# Editing a minibinder against an AcrR family regulator

The target is a bacterial DNA-binding transcriptional regulator of the AcrR family.

Target sequence: MGRPREFDDTAAVDAAMEVFWRKGYEATTTQDLCDSTGLGRGSLYNAFGSKRGLYEAALRRYSVVGPQGQLEILERPGSVKERLRALMVWCVDVDMADPERKGCLAINAAVDASGRTSEIAELAHKQFVRLEQTICHLMAVGQSTGELSTERSPLQAARFFQSAYYGLRVLGKVTDDRAALLDVIEGTLSAL

Starting binder sequence: MKKLEKLLKEYKDKVEVKRKKNAILIHVIKDGKIVAYIVVYPYDNGDVELYIFLLKSPNKVEEFVLYHLSDEDELVEKVKEVIER

Predicted complex (target, then binder):
Amino acid sequence: MGRPREFDDTAAVDAAMEVFWRKGYEATTTQDLCDSTGLGRGSLYNAFGSKRGLYEAALRRYSVVGPQGQLEILERPGSVKERLRALMVWCVDVDMADPERKGCLAINAAVDASGRTSEIAELAHKQFVRLEQTICHLMAVGQSTGELSTERSPLQAARFFQSAYYGLRVLGKVTDDRAALLDVIEGTLSAL
Amino acid sequence: MKKLEKLLKEYKDKVEVKRKKNAILIHVIKDGKIVAYIVVYPYDNGDVELYIFLLKSPNKVEEFVLYHLSDEDELVEKVKEVIER
Repeated sequence: MGRPREFDDTAAVDAAMEVFWRKGYEATTTQDLCDSTGLGRGSLYNAFGSKRGLYEAALRRYSVVGPQGQLEILERPGSVKERLRALMVWCVDVDMADPERKGCLAINAAVDASGRTSEIAELAHKQFVRLEQTICHLMAVGQSTGELSTERSPLQAARFFQSAYYGLRVLGKVTDDRAALLDVIEGTLSAL
Repeated sequence: MKKLEKLLKEYKDKVEVKRKKNAILIHVIKDGKIVAYIVVYPYDNGDVELYIFLLKSPNKVEEFVLYHLSDEDELVEKVKEVIER
């Protein structure tokens, strides 16, 4: 039985999530987490067990709040290619407008997972699978309307698109060349 | 896919079917609305990928299931189950 909680875990996790998102897992210190959450070292470890435990909590929180913008765009009216283009353009513009170029926490976590950890890898994978399923439905719709080729199954097409989409999220962290990213968008969509 | 085609003919008032080179695309209709997308994606070796998308609205999937099947009786059973939901 841990000590009684004296704070809102959601607020603490949100503050920690921001630090991990900005600095990455390895560069984030216990002092950074104390400063951002307002918790003493003892309280932080009693609530979350470790830096890794808090990072896992941040990832679980991100799986709730992070996908909302993506899903909103994919639910808009328009053709499948128009919606997929809107998503890719949106992520390029959002990522490039961010002065800290934080990108996607789930992708960052997957890249930072040196070797596999069961919980970090599982949390990232679950988030990736949810988007893959949404895109897979869109691919099936586009095939049914004749907009998209049936040379690949809906799942194969979805995996292709999602890999390119995640690649844009990574490139957007390090380049100022928007035209190069738009080339990727158009090349990806033309291959569908 | 003789058995699947027989099923689709039997339920012609409840489905819209588009046949593509590599896929059979089925929209399940209930009360004038599309309630499911089904993709039947057969391979040369007789295996079939069966994609089922149960819809909450035209642009929003409520549930997605993918089956890997090699038995046309099972394929027909799964498709019929969706049509009859």

Every structure here, and the effect of every edit, is inferred from computer predictions rather than measured.

Step 1. Y37F and F53R, on the binder's third and fourth strands, together rank lower than the starting design, which remains the running best. Originally, Tyr37 rests against the target's His137 and Val141, and Phe53 covers its Cys136, His137 and Ala140. The variant cannot be placed reliably, so its contacts are unknown. A charge on that largely nonpolar helical patch is a plausible problem, but neither edit is tested alone.

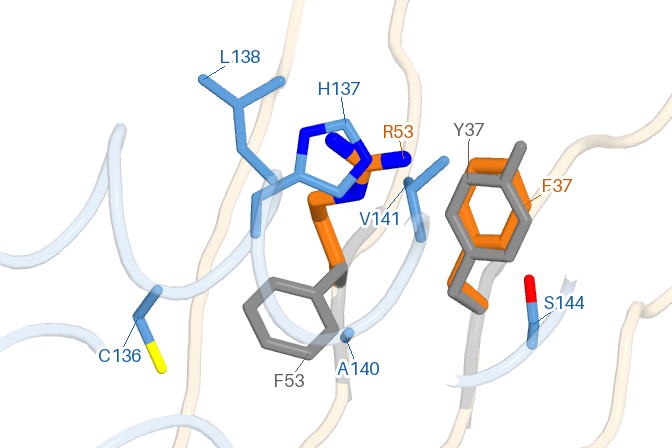
Y37F and F53R laid onto the earlier pose near target Cys136, His137, Ala140 and Val141, with old side chains gray, new ones orange and target residues blue. In every panel, a dashed line is a polar contact in that particular model; a bond that most other predictions lack is treated as absent in the text.

Step 2. K20E on the first strand and N59D in a loop leave the ranking about level and are not kept. Glu20 lies against target Thr150 as lysine did, despite the reversed charge. Asn59 only grazes the target's Glu75 and Arg83, and Asp59 makes no lasting contact, so there seems little to lose.

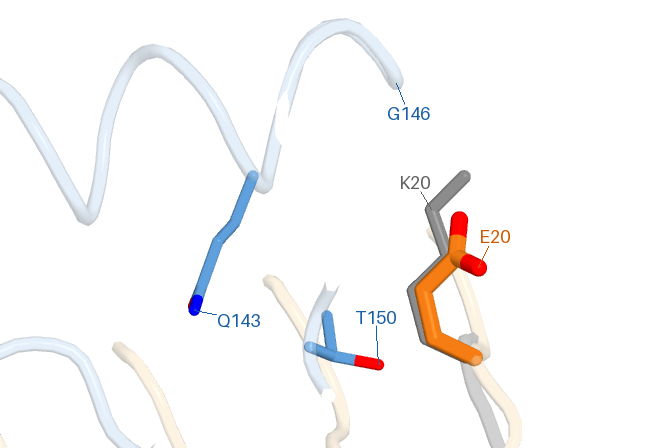
K20E beside target Gln143, Gly146 and Thr150.

Step 3. The calculation disfavors E49G, on the fourth strand, combined with the loop edit P58R, and both are dropped. Beforehand, Glu49 just brushes target Ser153 and Pro58 has no steady partner; afterward, the binding pose is uncertain. Such sparse contacts do not explain the decline, although glycine can destabilize a strand and removing proline can loosen a loop.

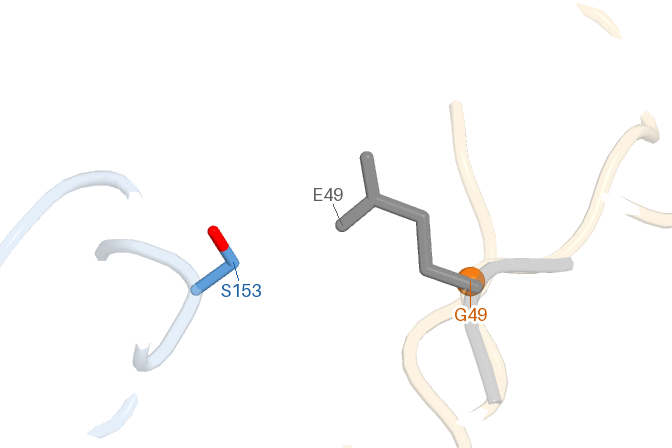
E49G beside target Ser153.

Step 4. With Y37L alone, predicted affinity rises sharply, and the variant becomes the running best. Where tyrosine lay on the target's His137 and Val141, leucine sits on Ala140 and Val141. A compact aliphatic side chain probably fits this nonpolar stretch of helix more easily than a long aromatic one. The gain comes even though binder His27 stops packing against target Ser144.

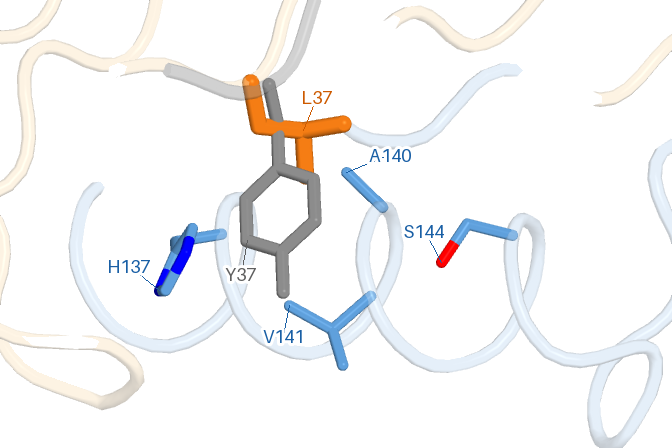
Y37L among target His137, Ala140, Val141 and Ser144.

Step 5. K20A and the fifth-strand edit F64Y are predicted to be harmless, but the running best stands. Alanine keeps Lys20's contact with target Thr150 and loses the one with Ser144, which the binder's Lys18 and His27 now engage. Tyr64 meets the target's Gln133 and Cys136 just as phenylalanine did, its hydroxyl adding no evident bond.

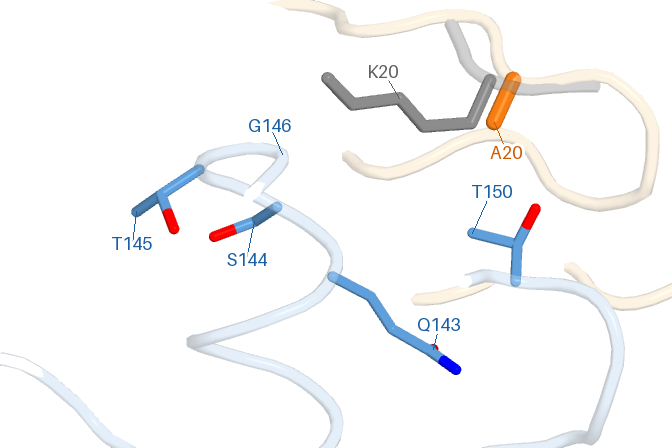
K20A near target Ser144 and Thr150.

Step 6. E49M and Y51E, both on the fourth strand, rank far lower and are discarded. In the running best, Glu49 and Tyr51 each hydrogen-bond to target Ser153. Tyr51 also packs against the target's Cys136, Pro154 and Leu155 and bonds to the Leu155 backbone. No dependable pose emerges for the variant. Methionine is a poor hydrogen-bond partner and glutamate would bring charge to a nonpolar patch, so either could contribute.

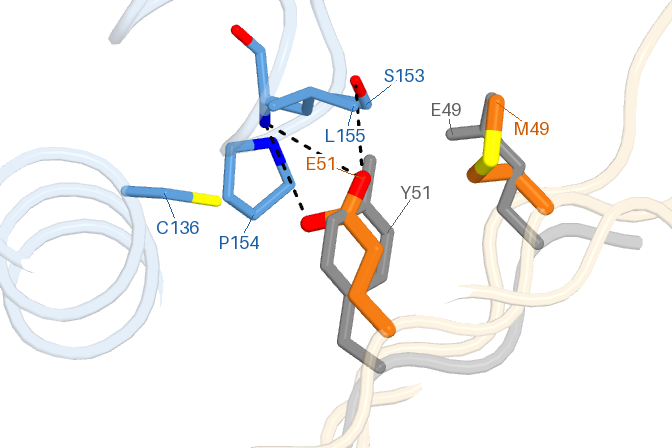
E49M and Y51E near target Cys136, Ser153, Pro154 and Leu155.

Step 7. Predicted affinity falls with K20N and the adjacent loop edit K21L, so neither is retained. Asn20 touches target Thr150 but no longer Ser144, and Leu21 gives up lysine's faint contact with target Thr150 and Glu151. Alanine at position 20 also lost Ser144 without penalty, so that loss is an incomplete explanation. An exposed leucine in the loop may be part of the cost.

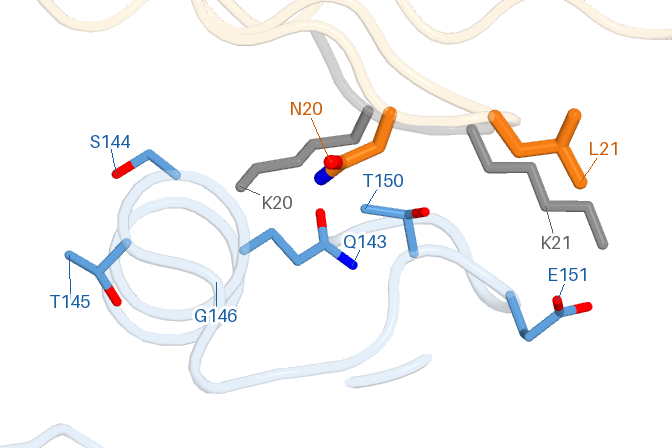
K20N and K21L near target Ser144, Thr150 and Glu151.

Step 8. K18R and K20R, both on the first strand, are favored by the calculation and join the running best. Arg18, like the lysine before it, only skims target Ser144. Arg20 keeps the contact with target Thr150 and adds hydrogen bonds to the backbone of Gln143 and Ser144. Its guanidinium group suits the carbonyls exposed at a helix end, a possible source of the pair's gain. Elsewhere, binder Asn22 gains a backbone bond to target Thr150 and binder Lys60 reaches target Glu75, while binder Phe64 leaves target Cys136.

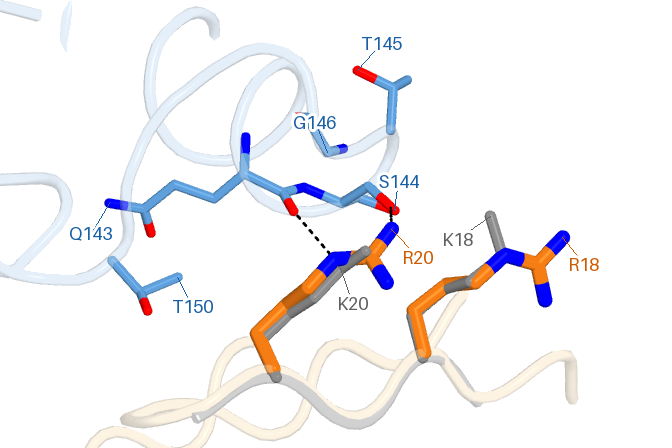
K18R and K20R near target Gln143, Ser144 and Thr150.

Step 9. L25F on the second strand and V61I on the fifth are predicted to be helpful, and both are carried forward. Phe25 retains leucine's contacts with the target's Gln143 and Ser144 and extends to Ala140 and Thr150. Ile61 adds target Gln133 to valine's contact with His137. Both larger hydrophobic side chains appear to fill available space, though their contributions cannot be separated. Among other shifts, binder Asn59 bonds to the target's Arg76 backbone and binder Phe64 regains target Cys136, while binder Val39 loses target Pro154.

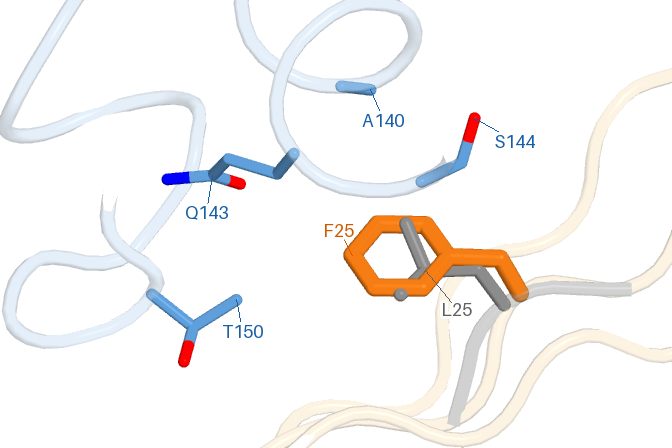
L25F among target Ala140, Gln143, Ser144 and Thr150.

Step 10. The loop edit N22S with Y51W is strongly disfavored, leaving the running best in place. Ser22 preserves asparagine's packing and hydrogen bonding at target Thr150. Trp51 still covers the target's Cys136, Pro154 and Leu155 but lacks tyrosine's bonds to Ser153 and the Leu155 backbone. Binder Tyr41 also loses its bond to the target's Ser153 backbone and its contact with Pro154. The bulky indole may be disturbing its neighbor, although a cost from Ser22 is not excluded.

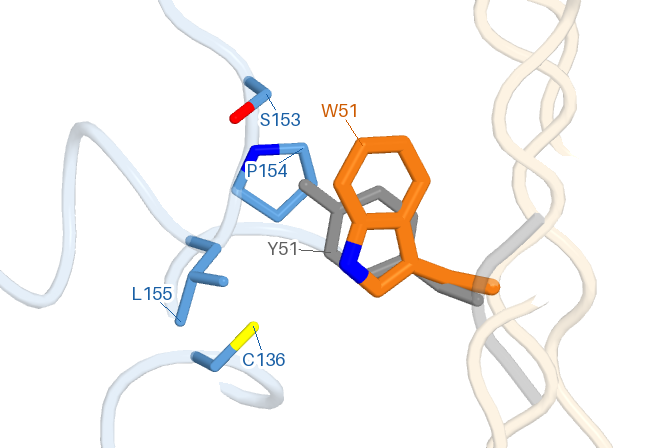
Y51W near target Cys136, Ser153, Pro154 and Leu155.

Step 11. Y41R on the third strand and K60H on the fifth rank about even with the running best and are set aside. Arg41 reproduces tyrosine's bonds to the target backbone at Thr150 and Glu151, though not at Ser153, and covers less of that loop. His60 hydrogen-bonds to target Glu75, which lysine simply lay against. The retained and new bonds may cushion the losses.

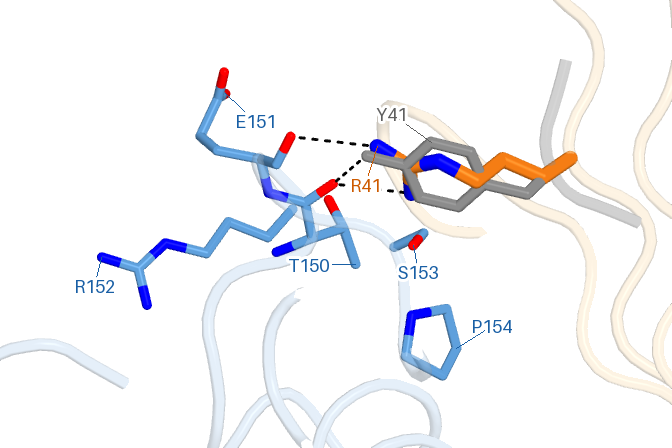
Y41R along the target loop from Thr150 to Ser153, with Pro154.

Step 12. N59K leaves predicted affinity essentially unchanged and is not adopted. Lysine keeps asparagine's contact with target Glu75 and its bond to the Arg76 backbone, but replaces a hydrogen bond to target Arg83 with a close approach of like charges. A new salt bridge between binder Lys60 and target Glu75 may offset that repulsion.

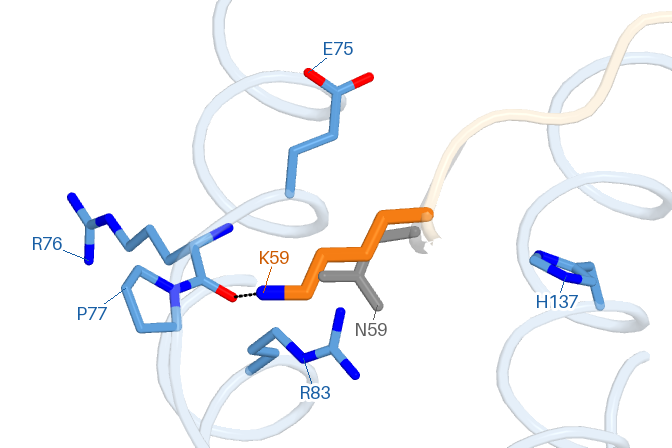
N59K near target Glu75, Arg76 and Arg83.

Step 13. Y51F alone is predicted to be harmless, without displacing the running best. Phenylalanine stays on the target's Cys136, Pro154 and Leu155 and touches Ser153, but cannot make tyrosine's two hydrogen bonds. The hydroxyl therefore seems dispensable, which suggests that losing these bonds is not enough to explain step 10.

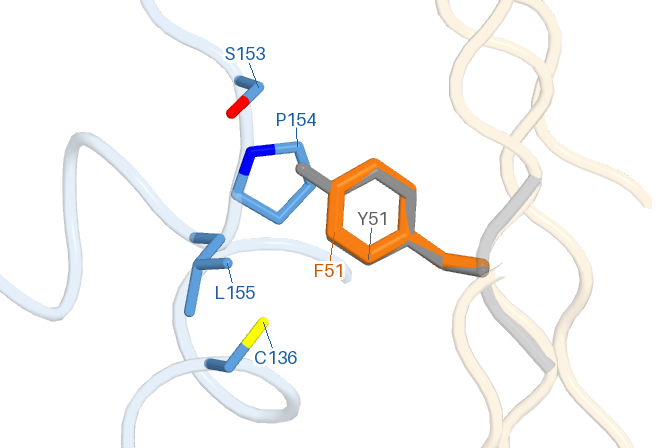
Y51F near target Cys136, Ser153, Pro154 and Leu155.

Step 14. The calculation is indifferent to L37Q with I61L, so Leu37 and Ile61 stay. Gln37 loses target Val141 but still rests on Ala140 and bonds to its backbone. Leu61 meets the target's Gln133 and His137 as isoleucine did. Tolerance of glutamine suggests that the gain in step 4 owes more to size and shape than to hydrophobicity alone.

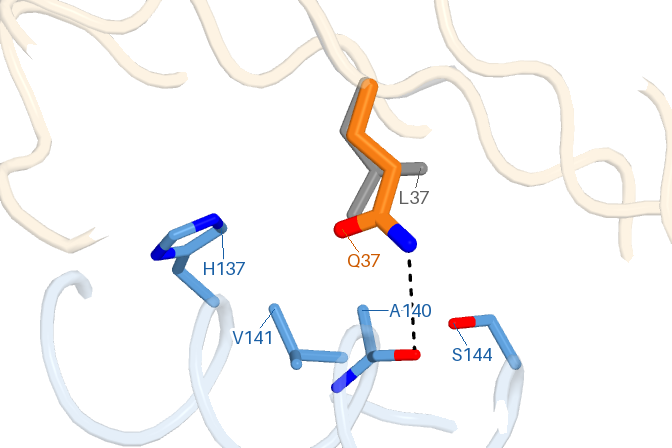
L37Q among target His137, Ala140, Val141 and Ser144.

Step 15. K21Y and K60Q make little difference to the ranking and are not kept. Position 21 only brushes target Thr150 with either side chain. Gln60 exchanges lysine's packing against target Glu75 for glancing contact with Glu75 and His137. Both positions appear peripheral, and even the loss of contacts from the binder's Arg20 and Asn22 to target Thr150 is tolerated.

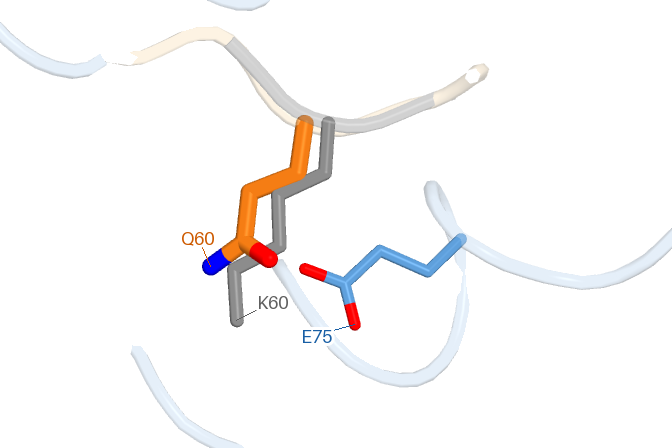
K60Q beside target Glu75.

Step 16. Predicted affinity holds steady with Y51S and K60R, and the running best is unchanged. Ser51 keeps none of tyrosine's target contacts, while Arg60 turns simple packing into a salt bridge with target Glu75. Binder Val39 now reaches target Pro154, and binder Tyr43 bonds to target Gln156. These gains may compensate for the missing ring, so serine alone cannot be assumed harmless.

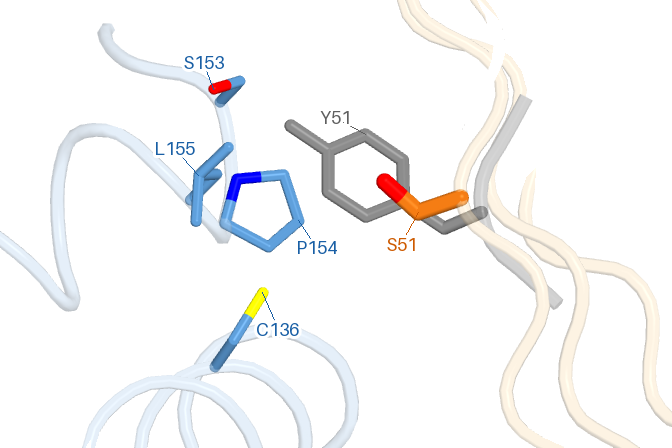
Y51S near target Cys136, Ser153, Pro154 and Leu155.

Step 17. K60N ranks alongside the running best and is not taken up. Asparagine scarcely reaches target Glu75, where lysine packed, and binder Asn59 loses its bond to the target's Arg76 backbone. Neither interaction seems to count for much.

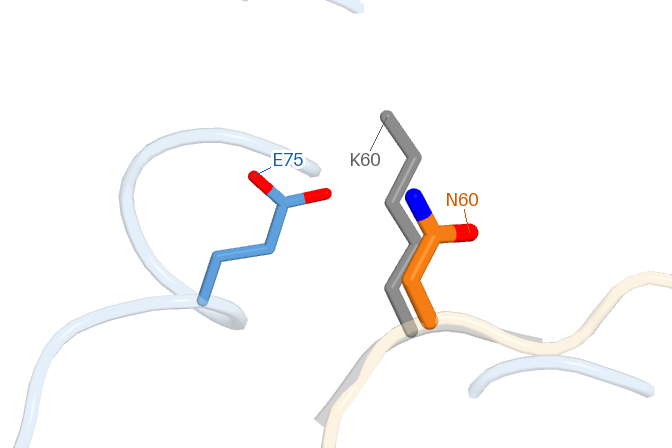
K60N beside target Glu75.

The overall best is the design from step 9, carrying K18R, K20R, L25F, Y37L and V61I. It ranks far higher than the start, and its interface is predicted with confidence.

Final binder sequence: MKKLEKLLKEYKDKVEVRRRKNAIFIHVIKDGKIVALIVVYPYDNGDVELYIFLLKSPNKIEEFVLYHLSDEDELVEKVKEVIER

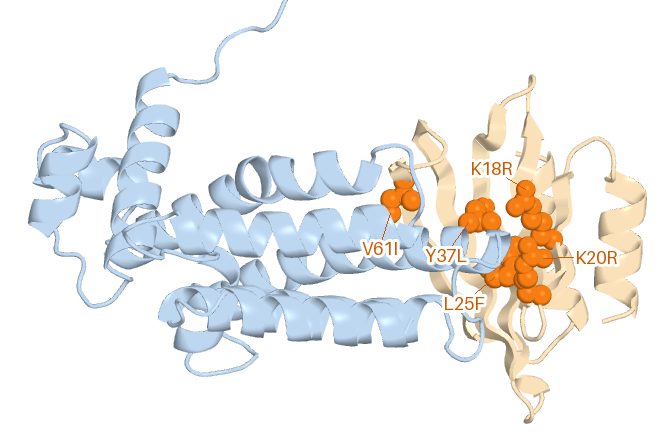
The final complex, with the target pale blue, the binder pale orange and side chains that differ from the start as orange spheres.

The predictions favor a binder whose strands fit closely over the target helix from Gln133 to Ser144. The clearest preference is a medium-sized, nonaromatic side chain at binder position 37, where leucine gives a large gain and glutamine is tolerated. The binder's Phe25 and Ile61, favored as a pair, extend the hydrophobic cover supplied by Phe53, Leu55 and Phe64.

At the end of that helix and along the following loop, the predictions favor hydrogen-bond donors that reach the target backbone: binder Arg20, introduced together with Arg18, and tyrosine or arginine at position 41. Binder position 51 accepts tyrosine or phenylalanine against the target's Cys136, Pro154 and Leu155, while serine holds level in the company of Arg60. Binder positions 59 and 60 accept several polar side chains with little effect.

The choices to avoid all come from paired edits, so each remains a suspect only. In the binder, the likeliest are arginine at 53, glutamate or tryptophan at 51, replacement of Glu49, and Asn20 combined with Leu21.